# Shaping a nanobody against a DUF6881 protein

The target was a DUF6881 domain-containing protein from Ponticaulis sp., and the binder was a 117-residue nanobody. Every structure and outcome here is a prediction, with no binding measurements behind it.

Target sequence: MADYLAVSWRHDFEEEPDLIYYEVQEDSSVTRMVEHFKDGALVRDNLELATAREDSETPLTCLCGGQFPAADKIDQVMKPPQFDVKPIAPRRFEGLFRAARNKD

Starting nanobody: QVQLAESGGGLVQPGGSLRLSCSASGGFRGIFAMGWYRQAPGKQRELVASIFRSDDDTTNYADSVKGRFTISRDNVEKRVYLEMNNLKPEDTAVYYCNAETIITDYWGQGTQVTVSS

The two are predicted to dock like this:
């Protein structure tokens, strides 16, 4: 059974997502994701597409081998004022994933 | 893995200085921190310095390098610098650039720093 998480990222960069949604498996592997940008754009990725890009010289975000950190590592590594992590309903994730465009 | 480019390593005498540079190639998204680790033969890789992409550029240093090393970043590009002063033989190691995202760490190939003893 997968967990679905929303990660808020507070920053002033124009080119970085401000919300990232993850589908996290029981082994902590991330199999799907959606990036939300400040202009409202949604960009999705999944492990199949990420694996196909792995042969590329310039991977944008590598989902292959990606692991969602354990709660204690989050507190140590991702300083709370910059990041916030909350669970979301599976149906909410599916709606976001379906609405997003593919990461090229 | 080869998406981080390090430069600036080399051979230097004790008391000397070196400046390391690392850049993440274009297209990387989600990097919230960059830094430098080092590994001497037979030892575990250890953090040297890290810097967060934040308004105040929060930094973290290993105790052994505080006051001698300075990490900084370029505001426009995903690039970090490590200014190493008053180098000692125990600083001899391969220095690795690291870039952190929420789910994946990226590593450079490493650059050798040798402080002659």
């Amino acid at each position: 059974m997968a967990d679905y998480l929303a990660v808020s990222w507070r920053h002033d960069f124009e080119e970085e997502p401000d919300l990232i949604y993850y589908e996290v498996q029981e082994d902590s592997s991330v199999t799907r994701m959606v990036e939300h940008f400040k202009d409202g754009a949604l960009v999705r990725d999944n492990l199949e597409l990420a694996t196909a890009r792995e042969d590329s010289e310039t991977p944008l975000t590598c989902l292959c081998g990606g692991q969602f950190p354990a709660a204690d590592k989050i507190d140590q590594v991702m300083k709370p004022p910059q990041f916030d992590v909350k669970p979301i309903a599976p149906r909410r994730f599916e709606g976001l994933f379906r609405a997003a465009r593919n990461k090229d | 893995q080869v998406q981080l480019a390090e430069s600036g390593g080399g051979l230097v005498q004790p008391g000397g200085s070196l400046r390391l540079s690392c850049s993440a190639s274009g297209g990387f998204r989600g990097i919230f921190a960059m830094g430098w680790y080092r590994q001497a033969p037979g030892k575990q890789r250890e953090l040297v310095a890290s810097i967060f992409r934040s308004d105040d550029d929060t930094t973290n240093y290993a105790d052994s390098v505080k006051g001698r090393f300075t990490i900084s970043r370029d505001n426009v590009e995903k690039r970090v610098y490590l200014e190493m002063n008053n180098l000692k033989p125990e600083d001899t190691a391969v220095y690795y650039c690291n870039a952190e995202t929420i789910i994946t760490d990226y590593w450079g190939q490493g650059t050798q720093v040798t402080v002659s003893s």

Residues are numbered sequentially along each chain, not by an antibody scheme.

The starting design engaged the target with all three CDR loops. In CDR1, R29 formed a salt bridge with target E35, and F32 rested on target W9, V77, M78 and F83. In CDR2, R53 lay against target F13 and paired with E16. In CDR3, I102 and I103 covered a largely hydrophobic patch around target Y22.

## Candidate 1: R29Y

R29Y appeared to impair predicted binding severely. This CDR1 arginine had lain against target P17 and F37 while pairing with E35. With tyrosine, no reliable pose emerged, suggesting that a neutral ring could not replace a positive charge beside this acidic patch.

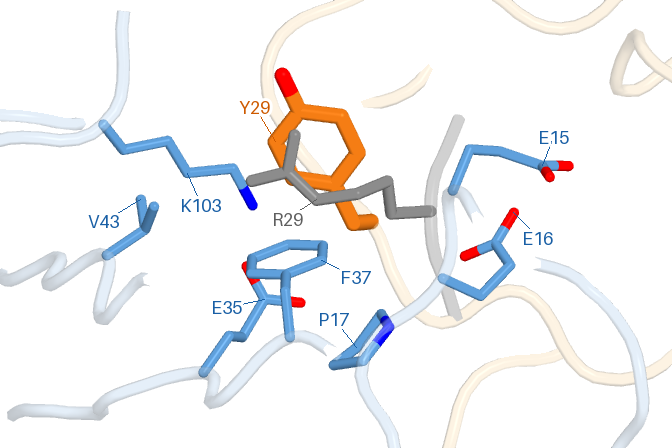
R29Y near target E15, E16, P17, E35 and F37, with the old side chain gray, the new one orange and target residues blue. Throughout, dashed lines are the polar contacts of just the one model drawn; the text counts only contacts that most of the models share.

## Candidate 2: T101R

Variant T101R showed a gain in predicted affinity and became the running best. The CDR3 threonine had made no lasting contact, whereas the arginine formed a backbone hydrogen bond to target K73. The pose shifted: binder R29 reached target E15 and E16, framework L47 met target Q76, and binder I102 left target V7. The benefit may have come from this repositioning, since a backbone bond does not require arginine.

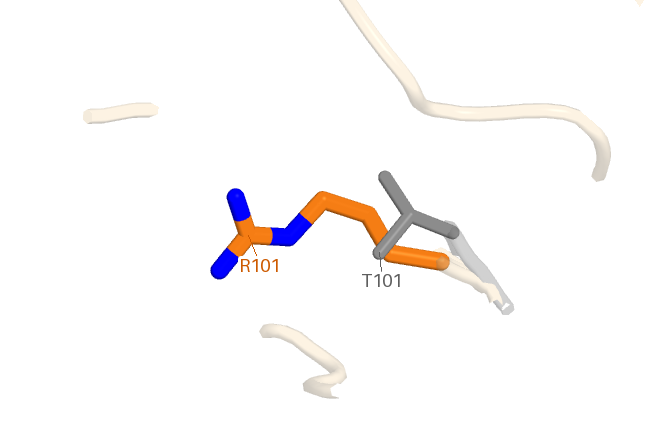
T101R, with no target residue close enough to be drawn.

## Candidate 3: R29W + I31Y + F32D + S54F

R29W + I31Y + F32D + S54F was evaluated, and the computed call was strongly unfavorable. No dependable pose remained. Binder I31 and S54 had only grazed the target, but R29W removed salt bridges to target E16 and E35, and F32D put a charge where a ring had met hydrophobic residues. Either was a plausible cause.

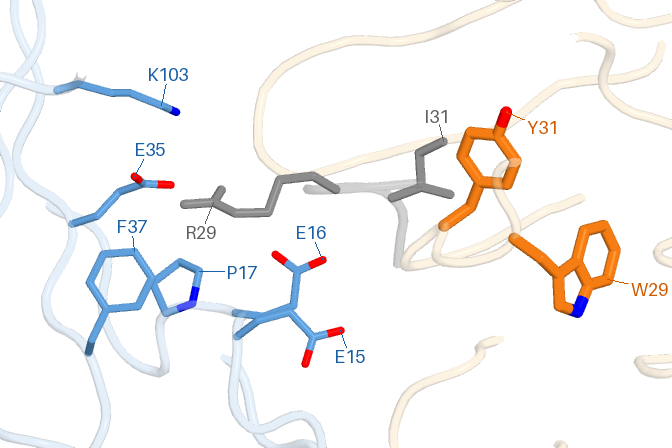
R29W and I31Y laid onto the earlier pose, near target E15, E16, P17, E35 and F37.

## Candidate 4: R53N

Once R53N was made, the modelled interaction was badly undermined. The CDR2 arginine had rested on target F13 and paired with both E15 and E16. Asparagine, shorter and uncharged, could not supply those salt bridges, which may be why the binder found no convincing pose.

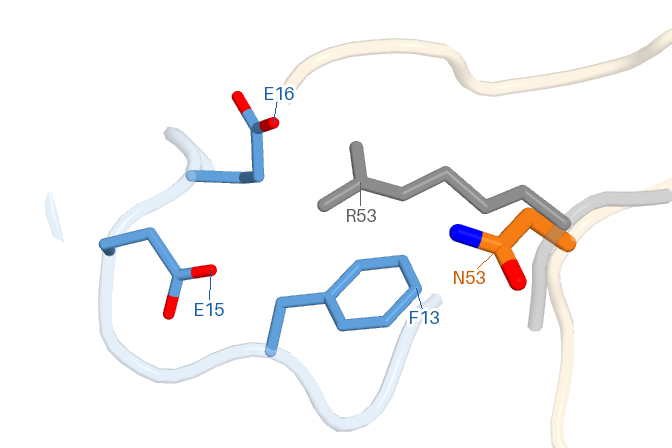
R53N laid onto the earlier pose, near target F13, E15 and E16.

## Candidate 5: R53G + S54N + I103L

Against the running best, R53G + S54N + I103L lost heavily on predicted affinity. Again the pose was unresolved. Binder I103 had fitted against target Y22, V30, C64, Q67 and F68, and leucine branches differently. However, losing R53 had been enough in candidate 4, so this said little about the other two substitutions.

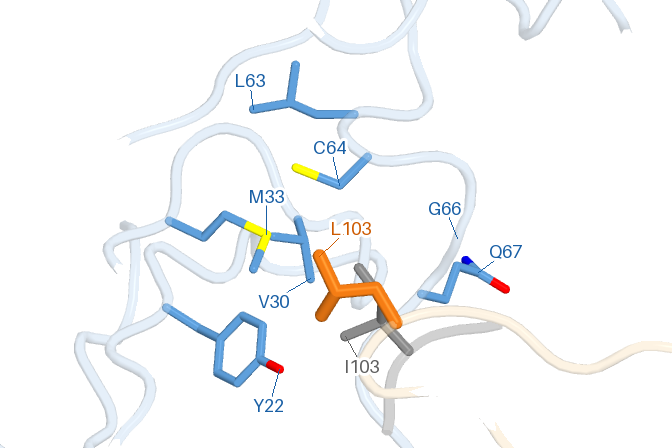
I103L laid onto the earlier pose, near target Y22, V30, C64 and Q67.

## Candidate 6: F52L + S54F + T58A

F52L + S54F + T58A appeared to weaken computed binding greatly. In CDR2, the new F54 reached target W9, H11 and F13. But L52 lost the contact with target F83, A58 lost the hydrogen bond to Q82, and binder R53 let go of target E15. The added aromatic packing apparently did not cover these losses.

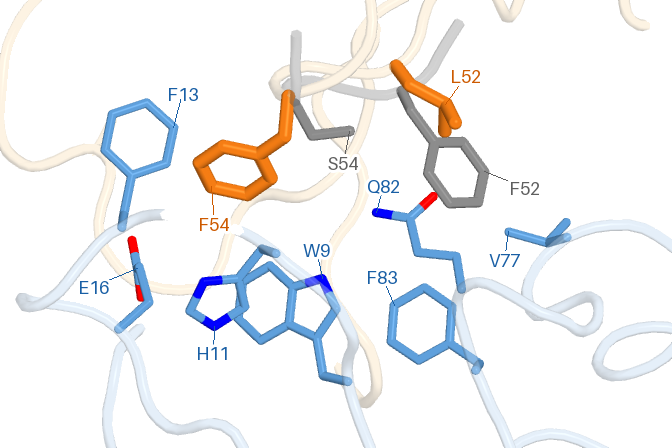
S54F and F52L near target W9, H11, F13, Q82 and F83.

## Candidate 7: F32L

Variant F32L showed a large loss in predicted affinity. Leucine kept target W9, V77 and F83 but no longer reached M78. Elsewhere, binder L47, F52 and N60 lost contacts with target Q76, Q82 and K79, respectively, despite small gains at binder R53 and R101. That wider loosening may have mattered more than the local change.

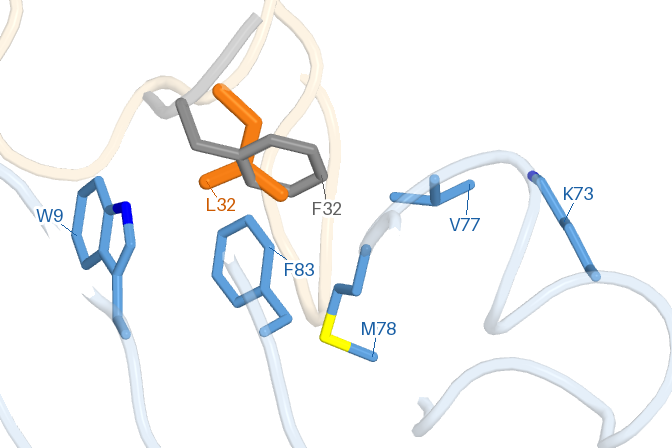
F32L near target W9, V77, M78 and F83.

## Candidate 8: R53V + R101S + I102T + I103H

For R53V + R101S + I102T + I103H, the predicted verdict was strongly unfavorable. No credible pose was found. The set removed binder R53's salt bridges and made both CDR3 isoleucines more polar, probably a poor match for the surface around target Y22. The individual costs could not be separated.

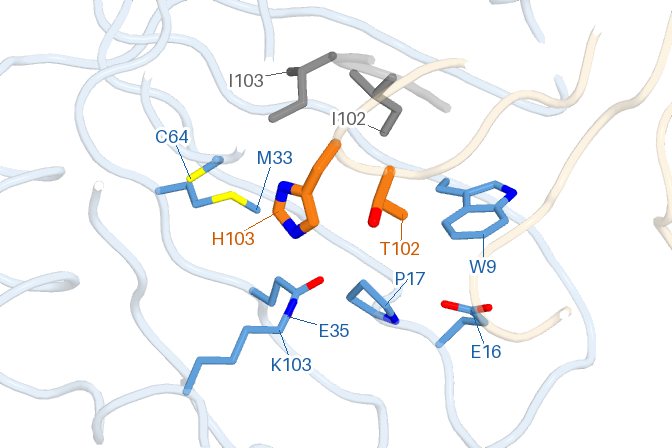
I102T and I103H laid onto the earlier pose, with target W9, E16, P17, M33, E35 and C64.

## Candidate 9: F52Y

With F52Y, the predicted interaction was strengthened, giving a new running best. The phenylalanine had touched target Q82 and F83. Tyrosine kept Q82 and added a hydrogen bond to the backbone of V77. Its hydroxyl probably supplied a polar anchor worth more than the lost F83 contact and binder R29's lost links to target E15 and E16.

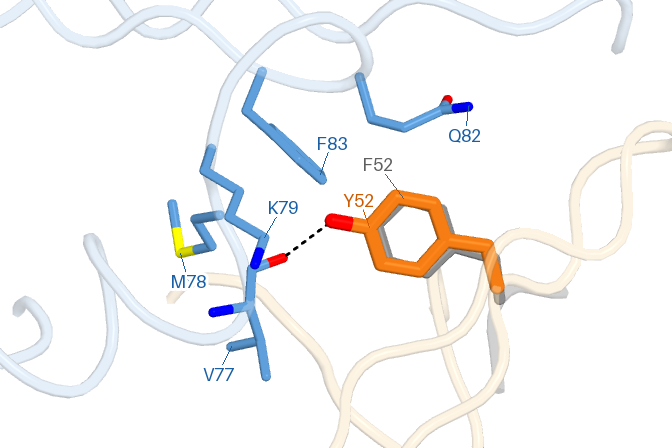
F52Y near target V77, K79, Q82 and F83.

## Candidate 10: F32V + E100A + T104N

Against the running best, F32V + E100A + T104N won on predicted affinity and was carried forward. V32 touched only target W9 and F83, and A100 gave up a salt bridge with target K73. In exchange, N104 hydrogen-bonded to the backbone of target C62 and G66, which threonine had merely brushed. Binder Y52 also settled onto target V77 and F83 and bonded to the K79 backbone. No single substitution could take the credit, but position 32 evidently did not always need a large ring.

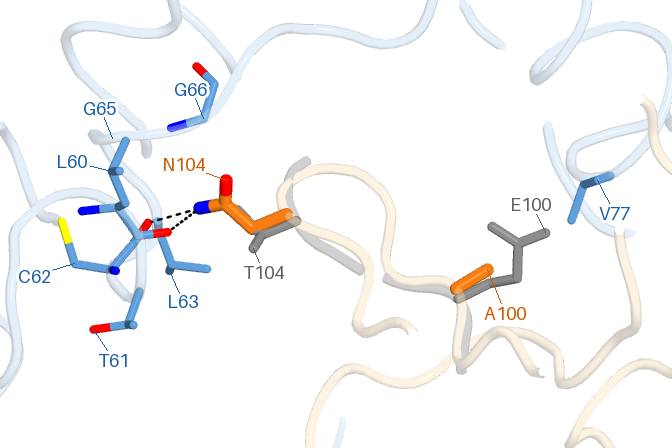
T104N and E100A near target C62, G65, G66 and V77.

## Candidate 11: R53Y

R53Y appeared to reduce modelled binding sharply. Tyrosine preserved the packing on target F13 but lost the salt bridges to E15 and E16. The pose shifted, and binder Y52 traded its bonds to target V77 and K79 for one to Q76. Together with R53N, this suggested that position 53 needed charge, and that packing alone was insufficient.

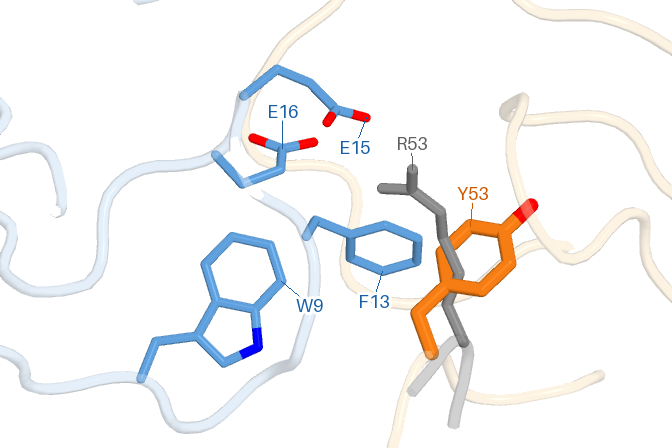
R53Y near target F13, E15 and E16.

## Candidate 12: V32Y + Y52F + D55H

Variant V32Y + Y52F + D55H showed a loss in predicted affinity. Y32 regained target V77 and M78, while binder position 55 made no stable contact either way. F52 lacked the hydroxyl for bonding to the backbone of target V77 and K79, a likely cause given candidate 9.

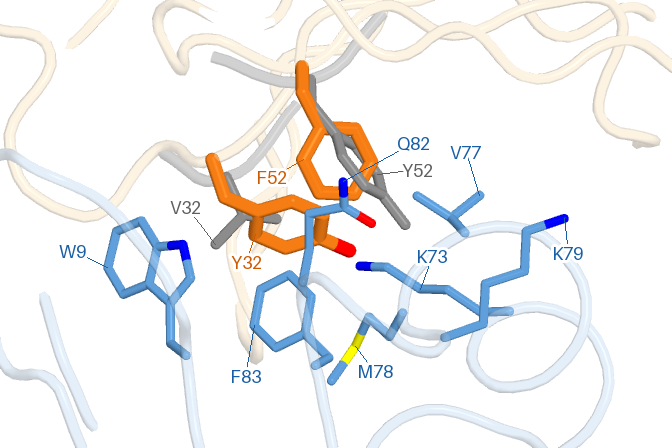
Y52F and V32Y near target W9, V77, M78, K79, Q82 and F83.

## Candidate 13: T58R

T58R was evaluated, and the predicted effect was about neutral, so it was not kept. This CDR2 position swapped a hydrogen bond to target Q82 for packing against P81. Binder S54 picked up a bond to Q82, while Y52 lost its bond to target K79. The exchanges seemed to balance.

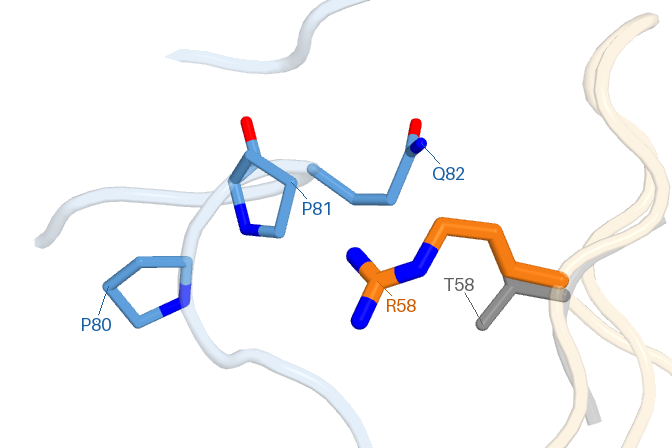
T58R near target P80, P81 and Q82.

## Candidate 14: I31R + V32L + Y52S

Once I31R + V32L + Y52S was introduced, the computed interaction was severely undermined. No trustworthy pose formed. Binder I31 had only skimmed target W9, but serine was probably too short to replace Y52's packing and hydrogen bonds. Leucine at 32 had also fared poorly before, so the blame was uncertain.

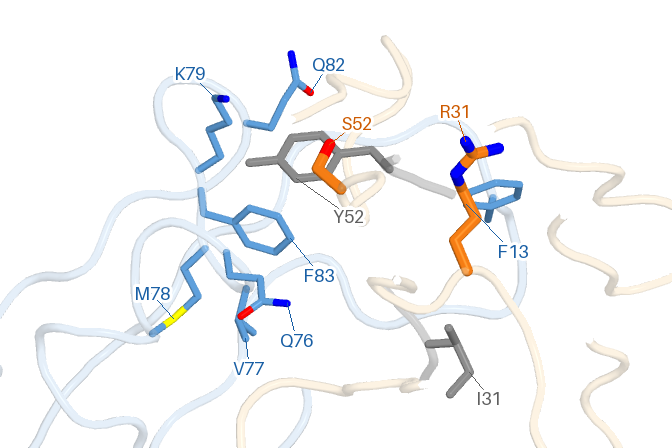
Y52S and I31R near target F13, V77, K79, Q82 and F83.

## Candidate 15: I103Y

Against the running best, I103Y lost on predicted affinity. Tyrosine gave up target V30 and Q67, touched Y22, C62, L63 and G66, and bonded to the backbone of C62 and L63. Meanwhile, binder N104 lost its bond to target C62, and Y52 its bond to K79. The bulkier ring perhaps fitted less well, despite its new hydrogen bonds.

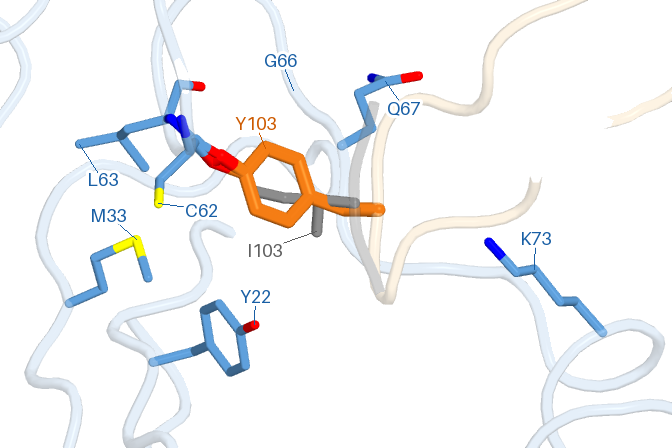
I103Y near target Y22, C62, L63, G66 and Q67.

## Candidate 16: G30R + D56S + T58R + N104K

G30R + D56S + T58R + N104K appeared to improve predicted binding and became the running best. R30 kept glycine's backbone bond to target E16, added salt bridges with E16 and E35, and lay against P17 and F37, much as binder R29 once had. S56 made no lasting contact, R58 touched target P81 and Q82 close to the like-charged R10, and K104 lost asparagine's backbone bonds. R30 seemed the likeliest contributor, though it was never tested alone.

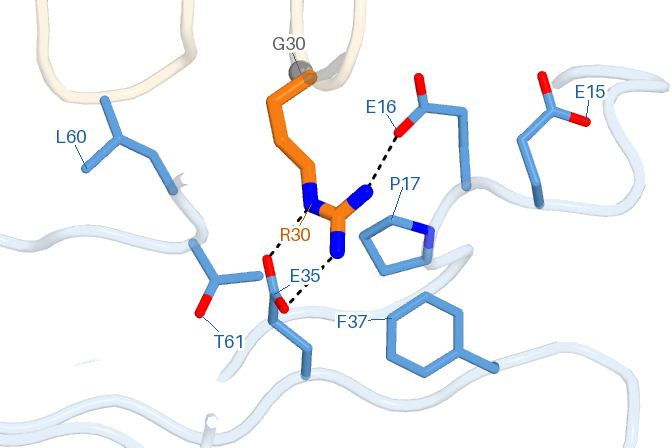
G30R near target E15, E16, P17, E35 and F37.

## The final design

Candidate 16 was the best overall, with a confidently modelled interface and far better predicted binding than the start. It carried G30R + F32V + F52Y + D56S + T58R + E100A + T101R + T104K.

Final nanobody: QVQLAESGGGLVQPGGSLRLSCSASGGFRRIVAMGWYRQAPGKQRELVASIYRSDSDRTNYADSVKGRFTISRDNVEKRVYLEMNNLKPEDTAVYYCNAARIIKDYWGQGTQVTVSS

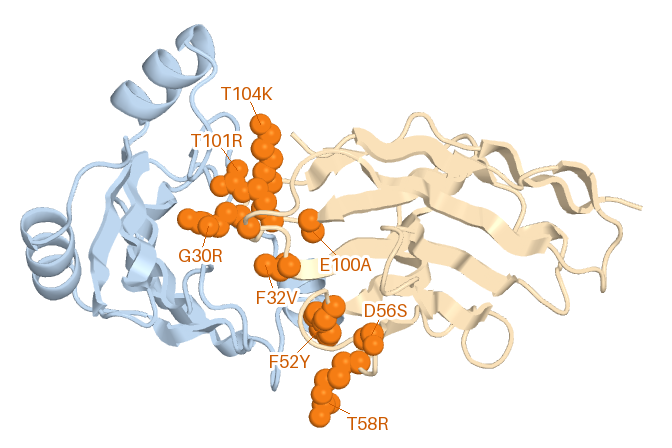
The final complex, with the target pale blue, the binder pale orange and side chains that differ from the start as orange spheres.

## What this target wants

The predictions favored positive charge facing target E15, E16 and E35: arginine at binder position 53, and another in CDR1, first at 29 and finally at 30. They favored tyrosine at 52, packing near target Q82 and F83 while bonding to the V77 backbone, and arginine over threonine at 101.

Hydrophobic contacts completed the modelled interface, with phenylalanine or valine at binder position 32 against target W9 and F83, and isoleucines at 102 and 103 around target Y22. Position 58 accepted either threonine or arginine.

The predictions argued against neutralizing the arginines that met the acidic patch, removing the hydroxyl or ring at 52, and placing leucine at 32 or tyrosine at 103. Extra contacts at one position were often not enough when established ones elsewhere were lost.